Scientist: The target is a bacterial DUF2274 domain-containing protein, possibly just one domain of it: MDVDETRPGEFRVTVSEGKSRSTHTVTVDPAYARRLGGDAVDAAALVRRSFEFLLEREPKESILGTFALPVIGRYFPEYEREIARRLGG

The starting design is a 90-residue minibinder: QEEEEEEEEEEEEFLRWLEEKVDLFGRKMELMMLMFFDELRRMRNNGGSEDEIERNVEDYYEQLEKQAKVFLRVITKEFRRRRRRRRRRQ

Where do they meet?

Colleague: Two binder helices lie against the target's stretch from Glu58 to Phe76, which offers charged side chains, exposed backbone and hydrophobic groups. The structures and binding changes here are a computational model's predictions, not observations.

Scientist: Leu31→Ala shortens a first-helix residue that rests against the target's Val71, Arg74 and Tyr75. Does this variant lose affinity?

Colleague: No, it gains predicted affinity and becomes the best design so far. Ala31 touches only Arg74. In the second helix, the binder's Gln67 picks up target Leu64, while its Val74 loses target Pro59. Leucine may have been too bulky to let the helices settle.

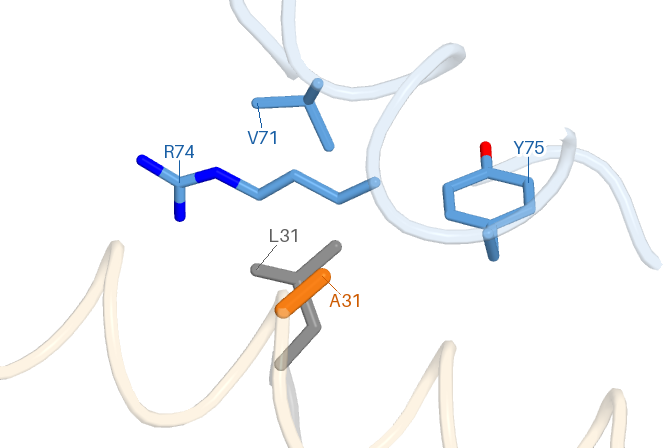
Leu31→Ala beside target Val71, Arg74 and Tyr75, with the old side chain gray, the new one orange and target residues blue. Here and below, any dashes link polar atoms that lie close in one sampled model; the text follows the consensus of the predictions, so the two can differ.

Scientist: Binder Leu24 lies against target Tyr75 and Phe76, while Arg27 touches that tyrosine and hydrogen-bonds to its backbone. Would Leu24→Lys with Arg27→Thr be a step backward?

Colleague: Yes, predicted binding worsens sharply, with no reliable placement for the binder. A charge beside the aromatic rings could be costly, as could losing arginine's reach, but the pair hides which matters.

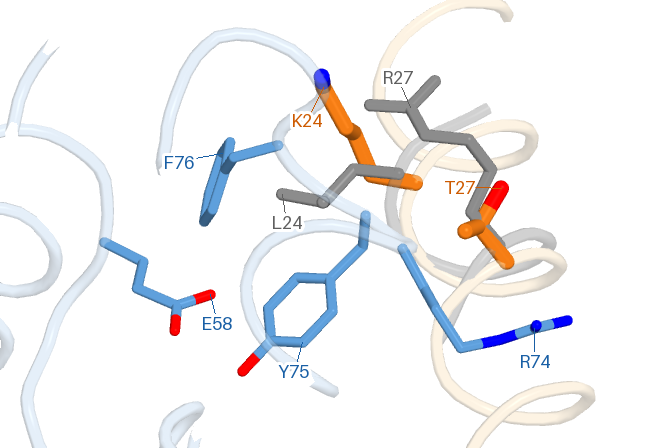
Leu24→Lys and Arg27→Thr, with target Glu58, Arg74, Tyr75 and Phe76.

Scientist: Lys66, in the second helix, only grazes target Glu61. Does Lys66→Arg retain less affinity than the best design so far?

Colleague: No, it is predicted to retain about the same, and isn't kept. Arginine finds no lasting contact, so the position seems peripheral.

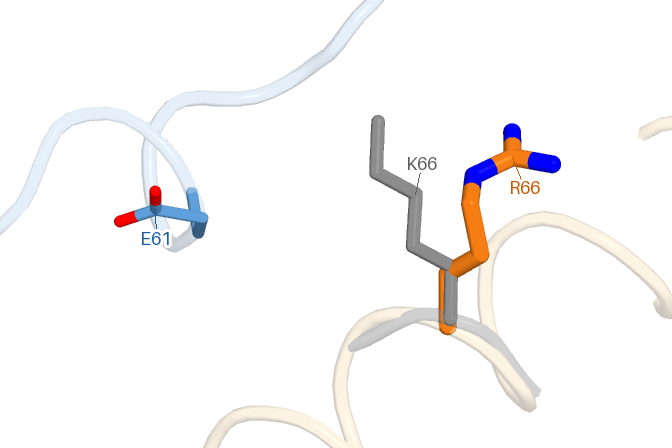
Lys66→Arg near target Glu61.

Scientist: One turn along, Val70 sits against target Glu61 and Ser62. Tell me if Val70→Pro compromises binding.

Colleague: Yes, in the model it does, so valine stays. Proline touches Glu61 but not Ser62. It also lacks the backbone NH a helix needs, and probably distorts this one.

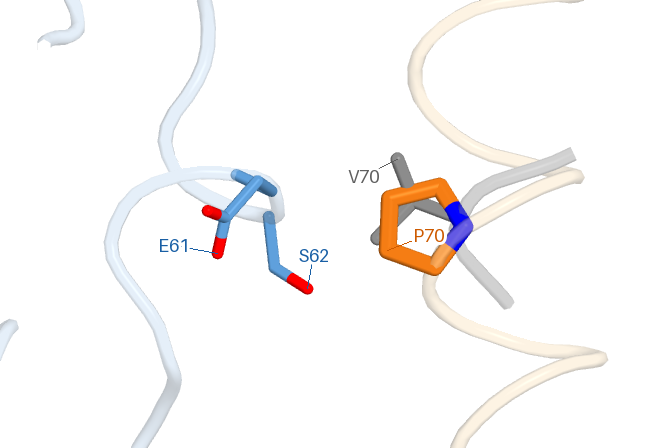
Val70→Pro with target Glu61 and Ser62.

Scientist: Does Leu24→Thr, at the position facing target Tyr75 and Phe76, lose affinity?

Colleague: No, computed affinity rises, and the swap is kept. Threonine still touches both rings, while binder Gln67 now rests against target Ser62 and binder Val74 regains Pro59. A shorter, uncharged side chain may let the second helix sit closer.

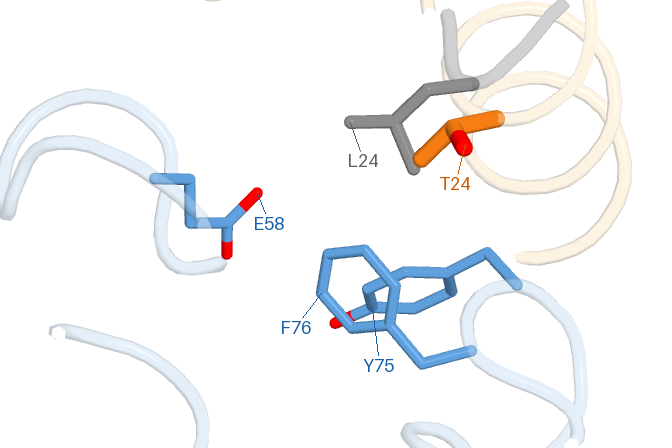
Leu24→Thr with target Glu58, Tyr75 and Phe76.

Scientist: In the second helix, Gln63 brushes target Gly65, and Arg73 forms a salt bridge with target Glu61. Would Gln63→Glu with Arg73→Gln set the binder back?

Colleague: No, the model calls it a step forward, and both carry on. Glu63 hydrogen-bonds to the backbone of Gly65, while Gln73 has no stable partner. A carboxylate suits an exposed backbone NH and may outweigh the lost salt bridge, though neither swap is tested alone.

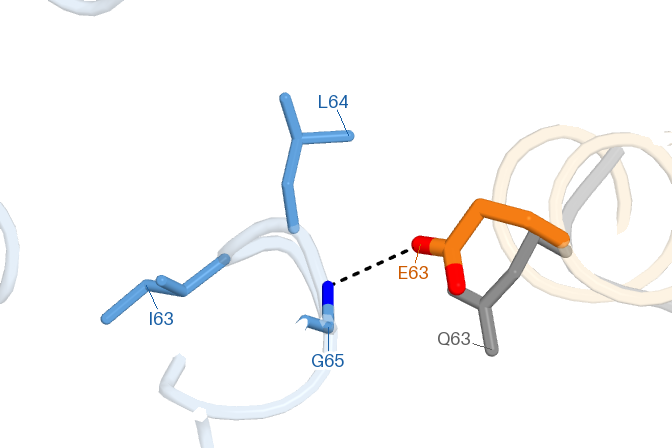
Gln63→Glu with target Ile63, Leu64 and Gly65.

Scientist: In the first helix, Glu3 is off the interface, and Lys21 hydrogen-bonds to the backbone of target Arg57. Does Glu3→Ala with Lys21→Arg retain less affinity?

Colleague: No, predicted affinity is about level, so neither is adopted. Neither new residue holds a contact, which suggests the lysine's bond contributes little.

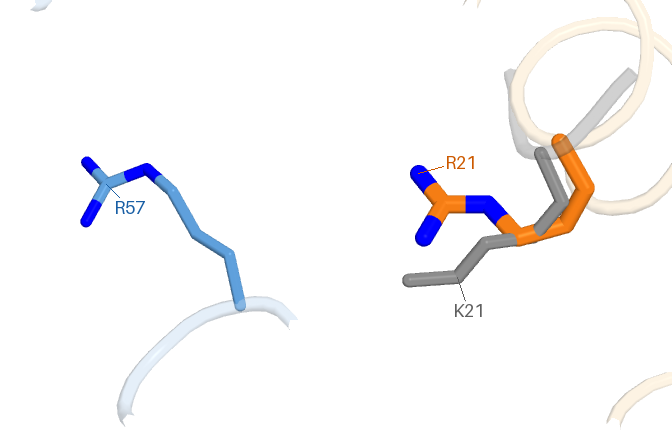
Lys21→Arg near target Arg57.

Scientist: Binder Lys28 forms a salt bridge with target Glu58, hydrogen-bonds to the Ser62 backbone and lies along Leu64 and Tyr75. Binder Lys66 skims target Glu61, Ile63 and Gly65. Tell me if Lys28→Val with Lys66→Thr compromises binding.

Colleague: Yes, severely in the prediction, and the binder has no dependable pose. I suspect position 28, since valine has neither lysine's reach nor its charged tip, but the threonine could contribute.

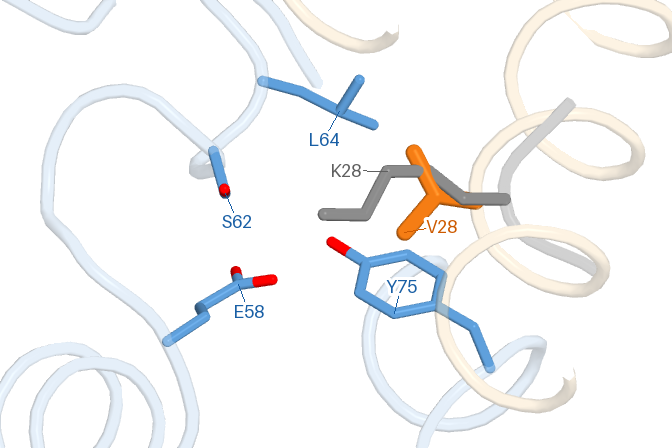
Lys28→Val overlaid on the earlier design's pose, with target Glu58, Ser62, Leu64 and Tyr75.

Scientist: Binder Leu34 just reaches target Arg74, and Val70 still meets target Glu61 and Ser62. Does Leu34→Asp with Val70→Ala lose affinity?

Colleague: No, modelled affinity improves, making this the best design so far. Asp34 forms a salt bridge with Arg74, Ala70 touches only Glu61, and binder Arg27 regains its bond to the Tyr75 backbone. Charge pairing plausibly helps, and alanine, unlike proline, favors helices, but the credit can't be divided.

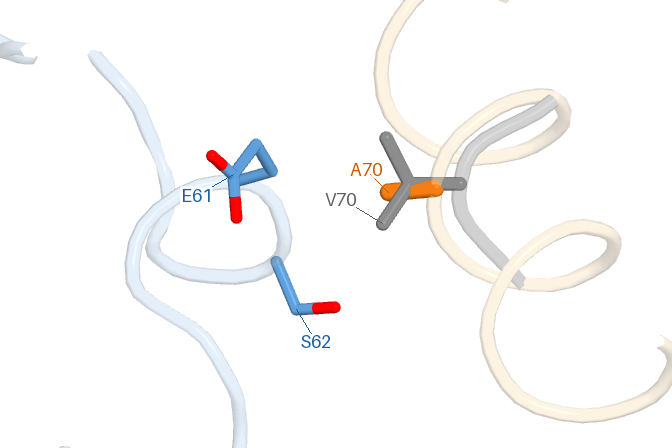
Val70→Ala with target Glu61 and Ser62.

Scientist: Arg88, near the binder's C-terminus, has no regular contact with the target. Would Arg88→Gln be a step backward?

Colleague: No, more like standing still in the model, so arginine remains. Glutamine is likewise out of the target's reach.

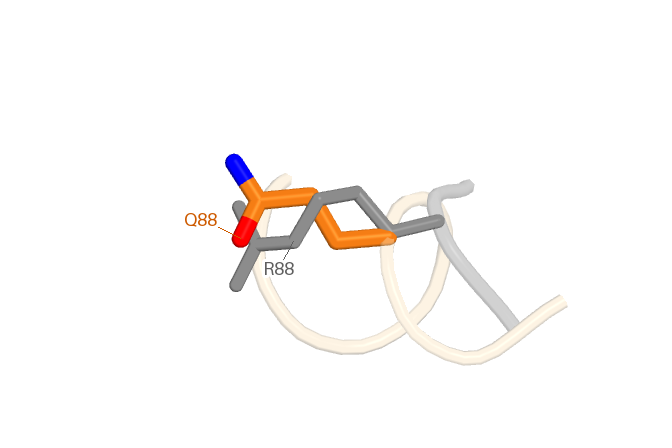
Arg88→Gln, with no target residue close enough to draw.

Scientist: Glu5, at the binder's other end, is also clear of the target. Does Glu5→Asp hold less affinity?

Colleague: No, about the same is expected, and it isn't kept. The charge is unchanged and still far from the site.

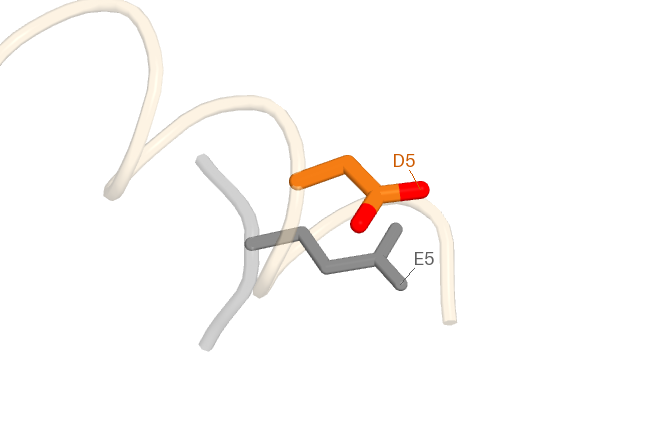
Glu5→Asp, with no target residue near enough to show.

Scientist: Binder Glu63 and Gln67 both touch target Leu64, and hydrogen-bond to the backbones of Gly65 and Ser62 respectively. Tell me if Glu63→Tyr with Gln67→Thr compromises binding.

Colleague: Yes, predicted binding falls steeply. Tyr63 merely leans on Gly65, and Thr67 has no persistent contact. Both backbone bonds and both Leu64 contacts vanish, which probably unmoors the second helix, though neither swap can be blamed alone.

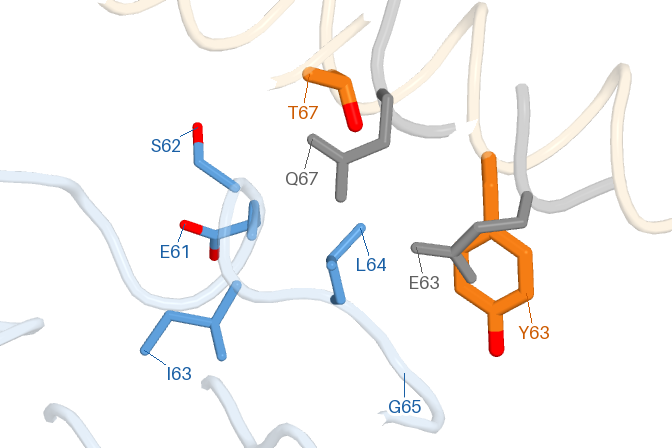
Glu63→Tyr and Gln67→Thr, with target Glu61, Ser62, Ile63, Leu64 and Gly65.

Scientist: The binder's Val74 rests on target Pro59. Does Val74→Ile cost affinity?

Colleague: No, computed affinity is preserved, and valine stays. Isoleucine makes the same hydrophobic contact, and its extra carbon apparently adds little.

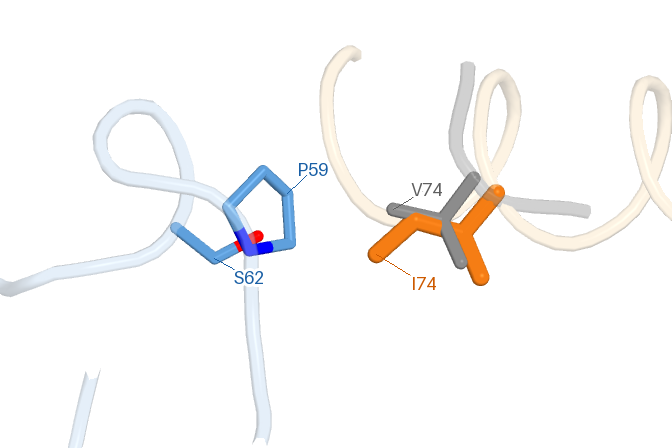
Val74→Ile with target Pro59 and Ser62.

Scientist: Binder Ala31 touches just target Arg74. Would Ala31→Gln be a step backward?

Colleague: Yes, predicted binding worsens, so alanine remains. Glutamine reaches target Val71 and hydrogen-bonds to Arg74, but binder Asp34 loses its salt bridge and Thr24 loses target Tyr75. As with leucine, a larger residue here seems to gain local contacts at the expense of the overall fit.

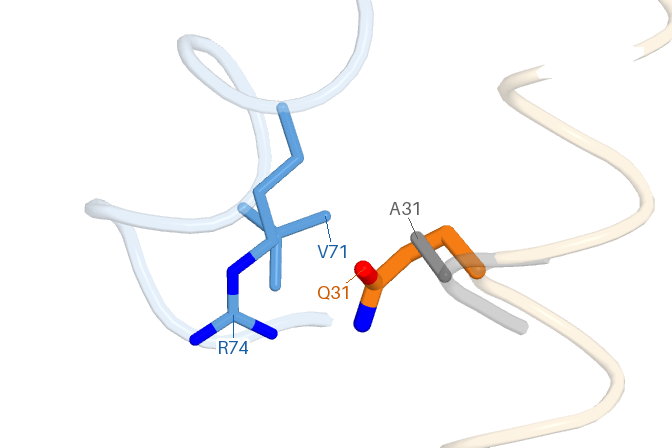
Ala31→Gln with target Val71 and Arg74.

Scientist: Binder Phe37 has no sustained target contact, and Lys66 brushes target Glu61 and Gly65. Does Phe37→Ile with Lys66→Arg retain less affinity?

Colleague: No, the prediction hardly moves, and neither is kept. Neither new residue engages the target, and binder Glu63 slips off Leu64 at no evident cost.

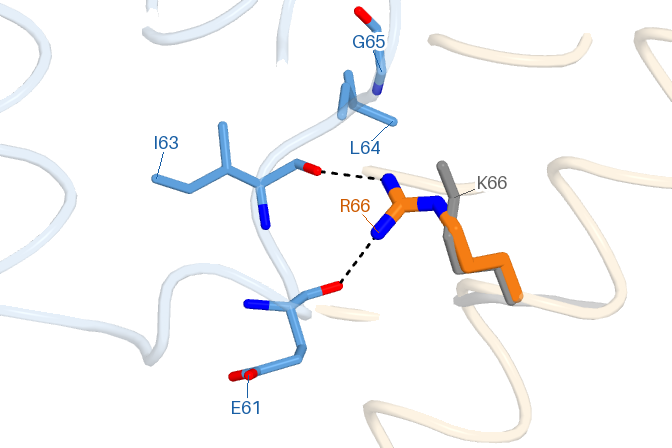
Lys66→Arg with target Glu61, Ile63, Leu64 and Gly65.

Scientist: Met35, in the first helix, lies against target Phe67 and Val71. Tell me if Met35→Val compromises binding.

Colleague: No, modelled binding is intact, though no better, so methionine stays. Valine only grazes Val71, and the contacts don't explain why that loss is tolerated.

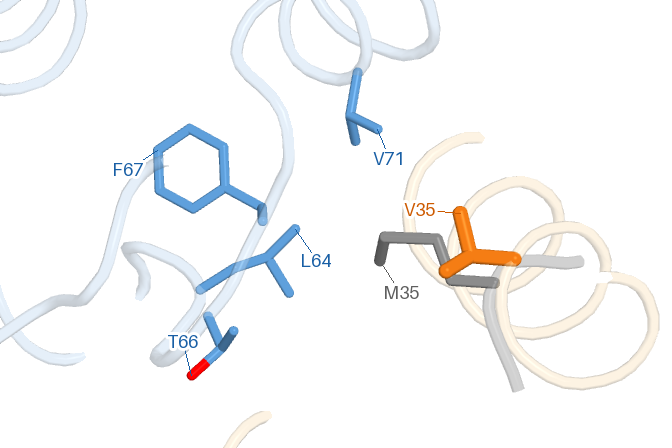
Met35→Val with target Leu64, Thr66, Phe67 and Val71.

Scientist: Which design comes out best overall?

Colleague: The one carrying Leu24→Thr, Leu31→Ala, Leu34→Asp, Gln63→Glu, Val70→Ala and Arg73→Gln. It is predicted to bind far better than the start, through a confidently modelled interface.

Its sequence is: QEEEEEEEEEEEEFLRWLEEKVDTFGRKMEAMMDMFFDELRRMRNNGGSEDEIERNVEDYYEELEKQAKAFLQVITKEFRRRRRRRRRRQ

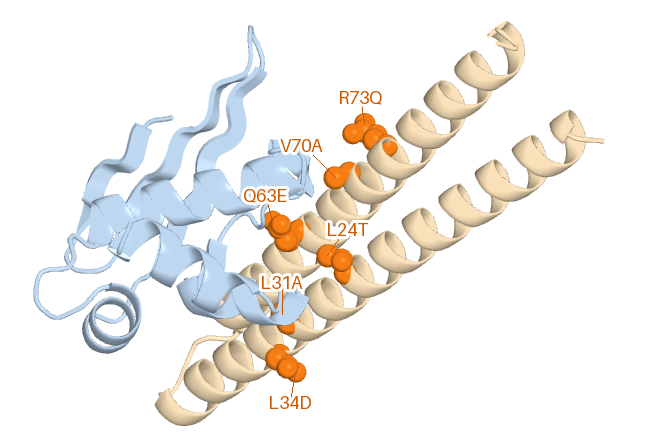
The final complex, target pale blue and binder pale orange, with side chains that differ from the start as orange spheres.

Scientist: So what does this target want from a binder?

Colleague: The predictions favor long polar side chains that reach its backbone: binder Arg27 to Tyr75, Lys28 to Ser62, Glu63 to Gly65 and Gln67 to Ser62. They also favor opposite charges, with binder Lys28 facing Glu58 and Asp34 facing Arg74. Most of that evidence comes from paired swaps.

Single swaps favor compact residues on the binder: threonine at 24, against the target's aromatic rings, and alanine at 31. Binder Met32 covers target Leu64, and either valine or isoleucine at binder position 74 suits Pro59. Avoid bulk at 31, proline at 70, and replacing the backbone-binding side chains with ones that cannot make those bonds.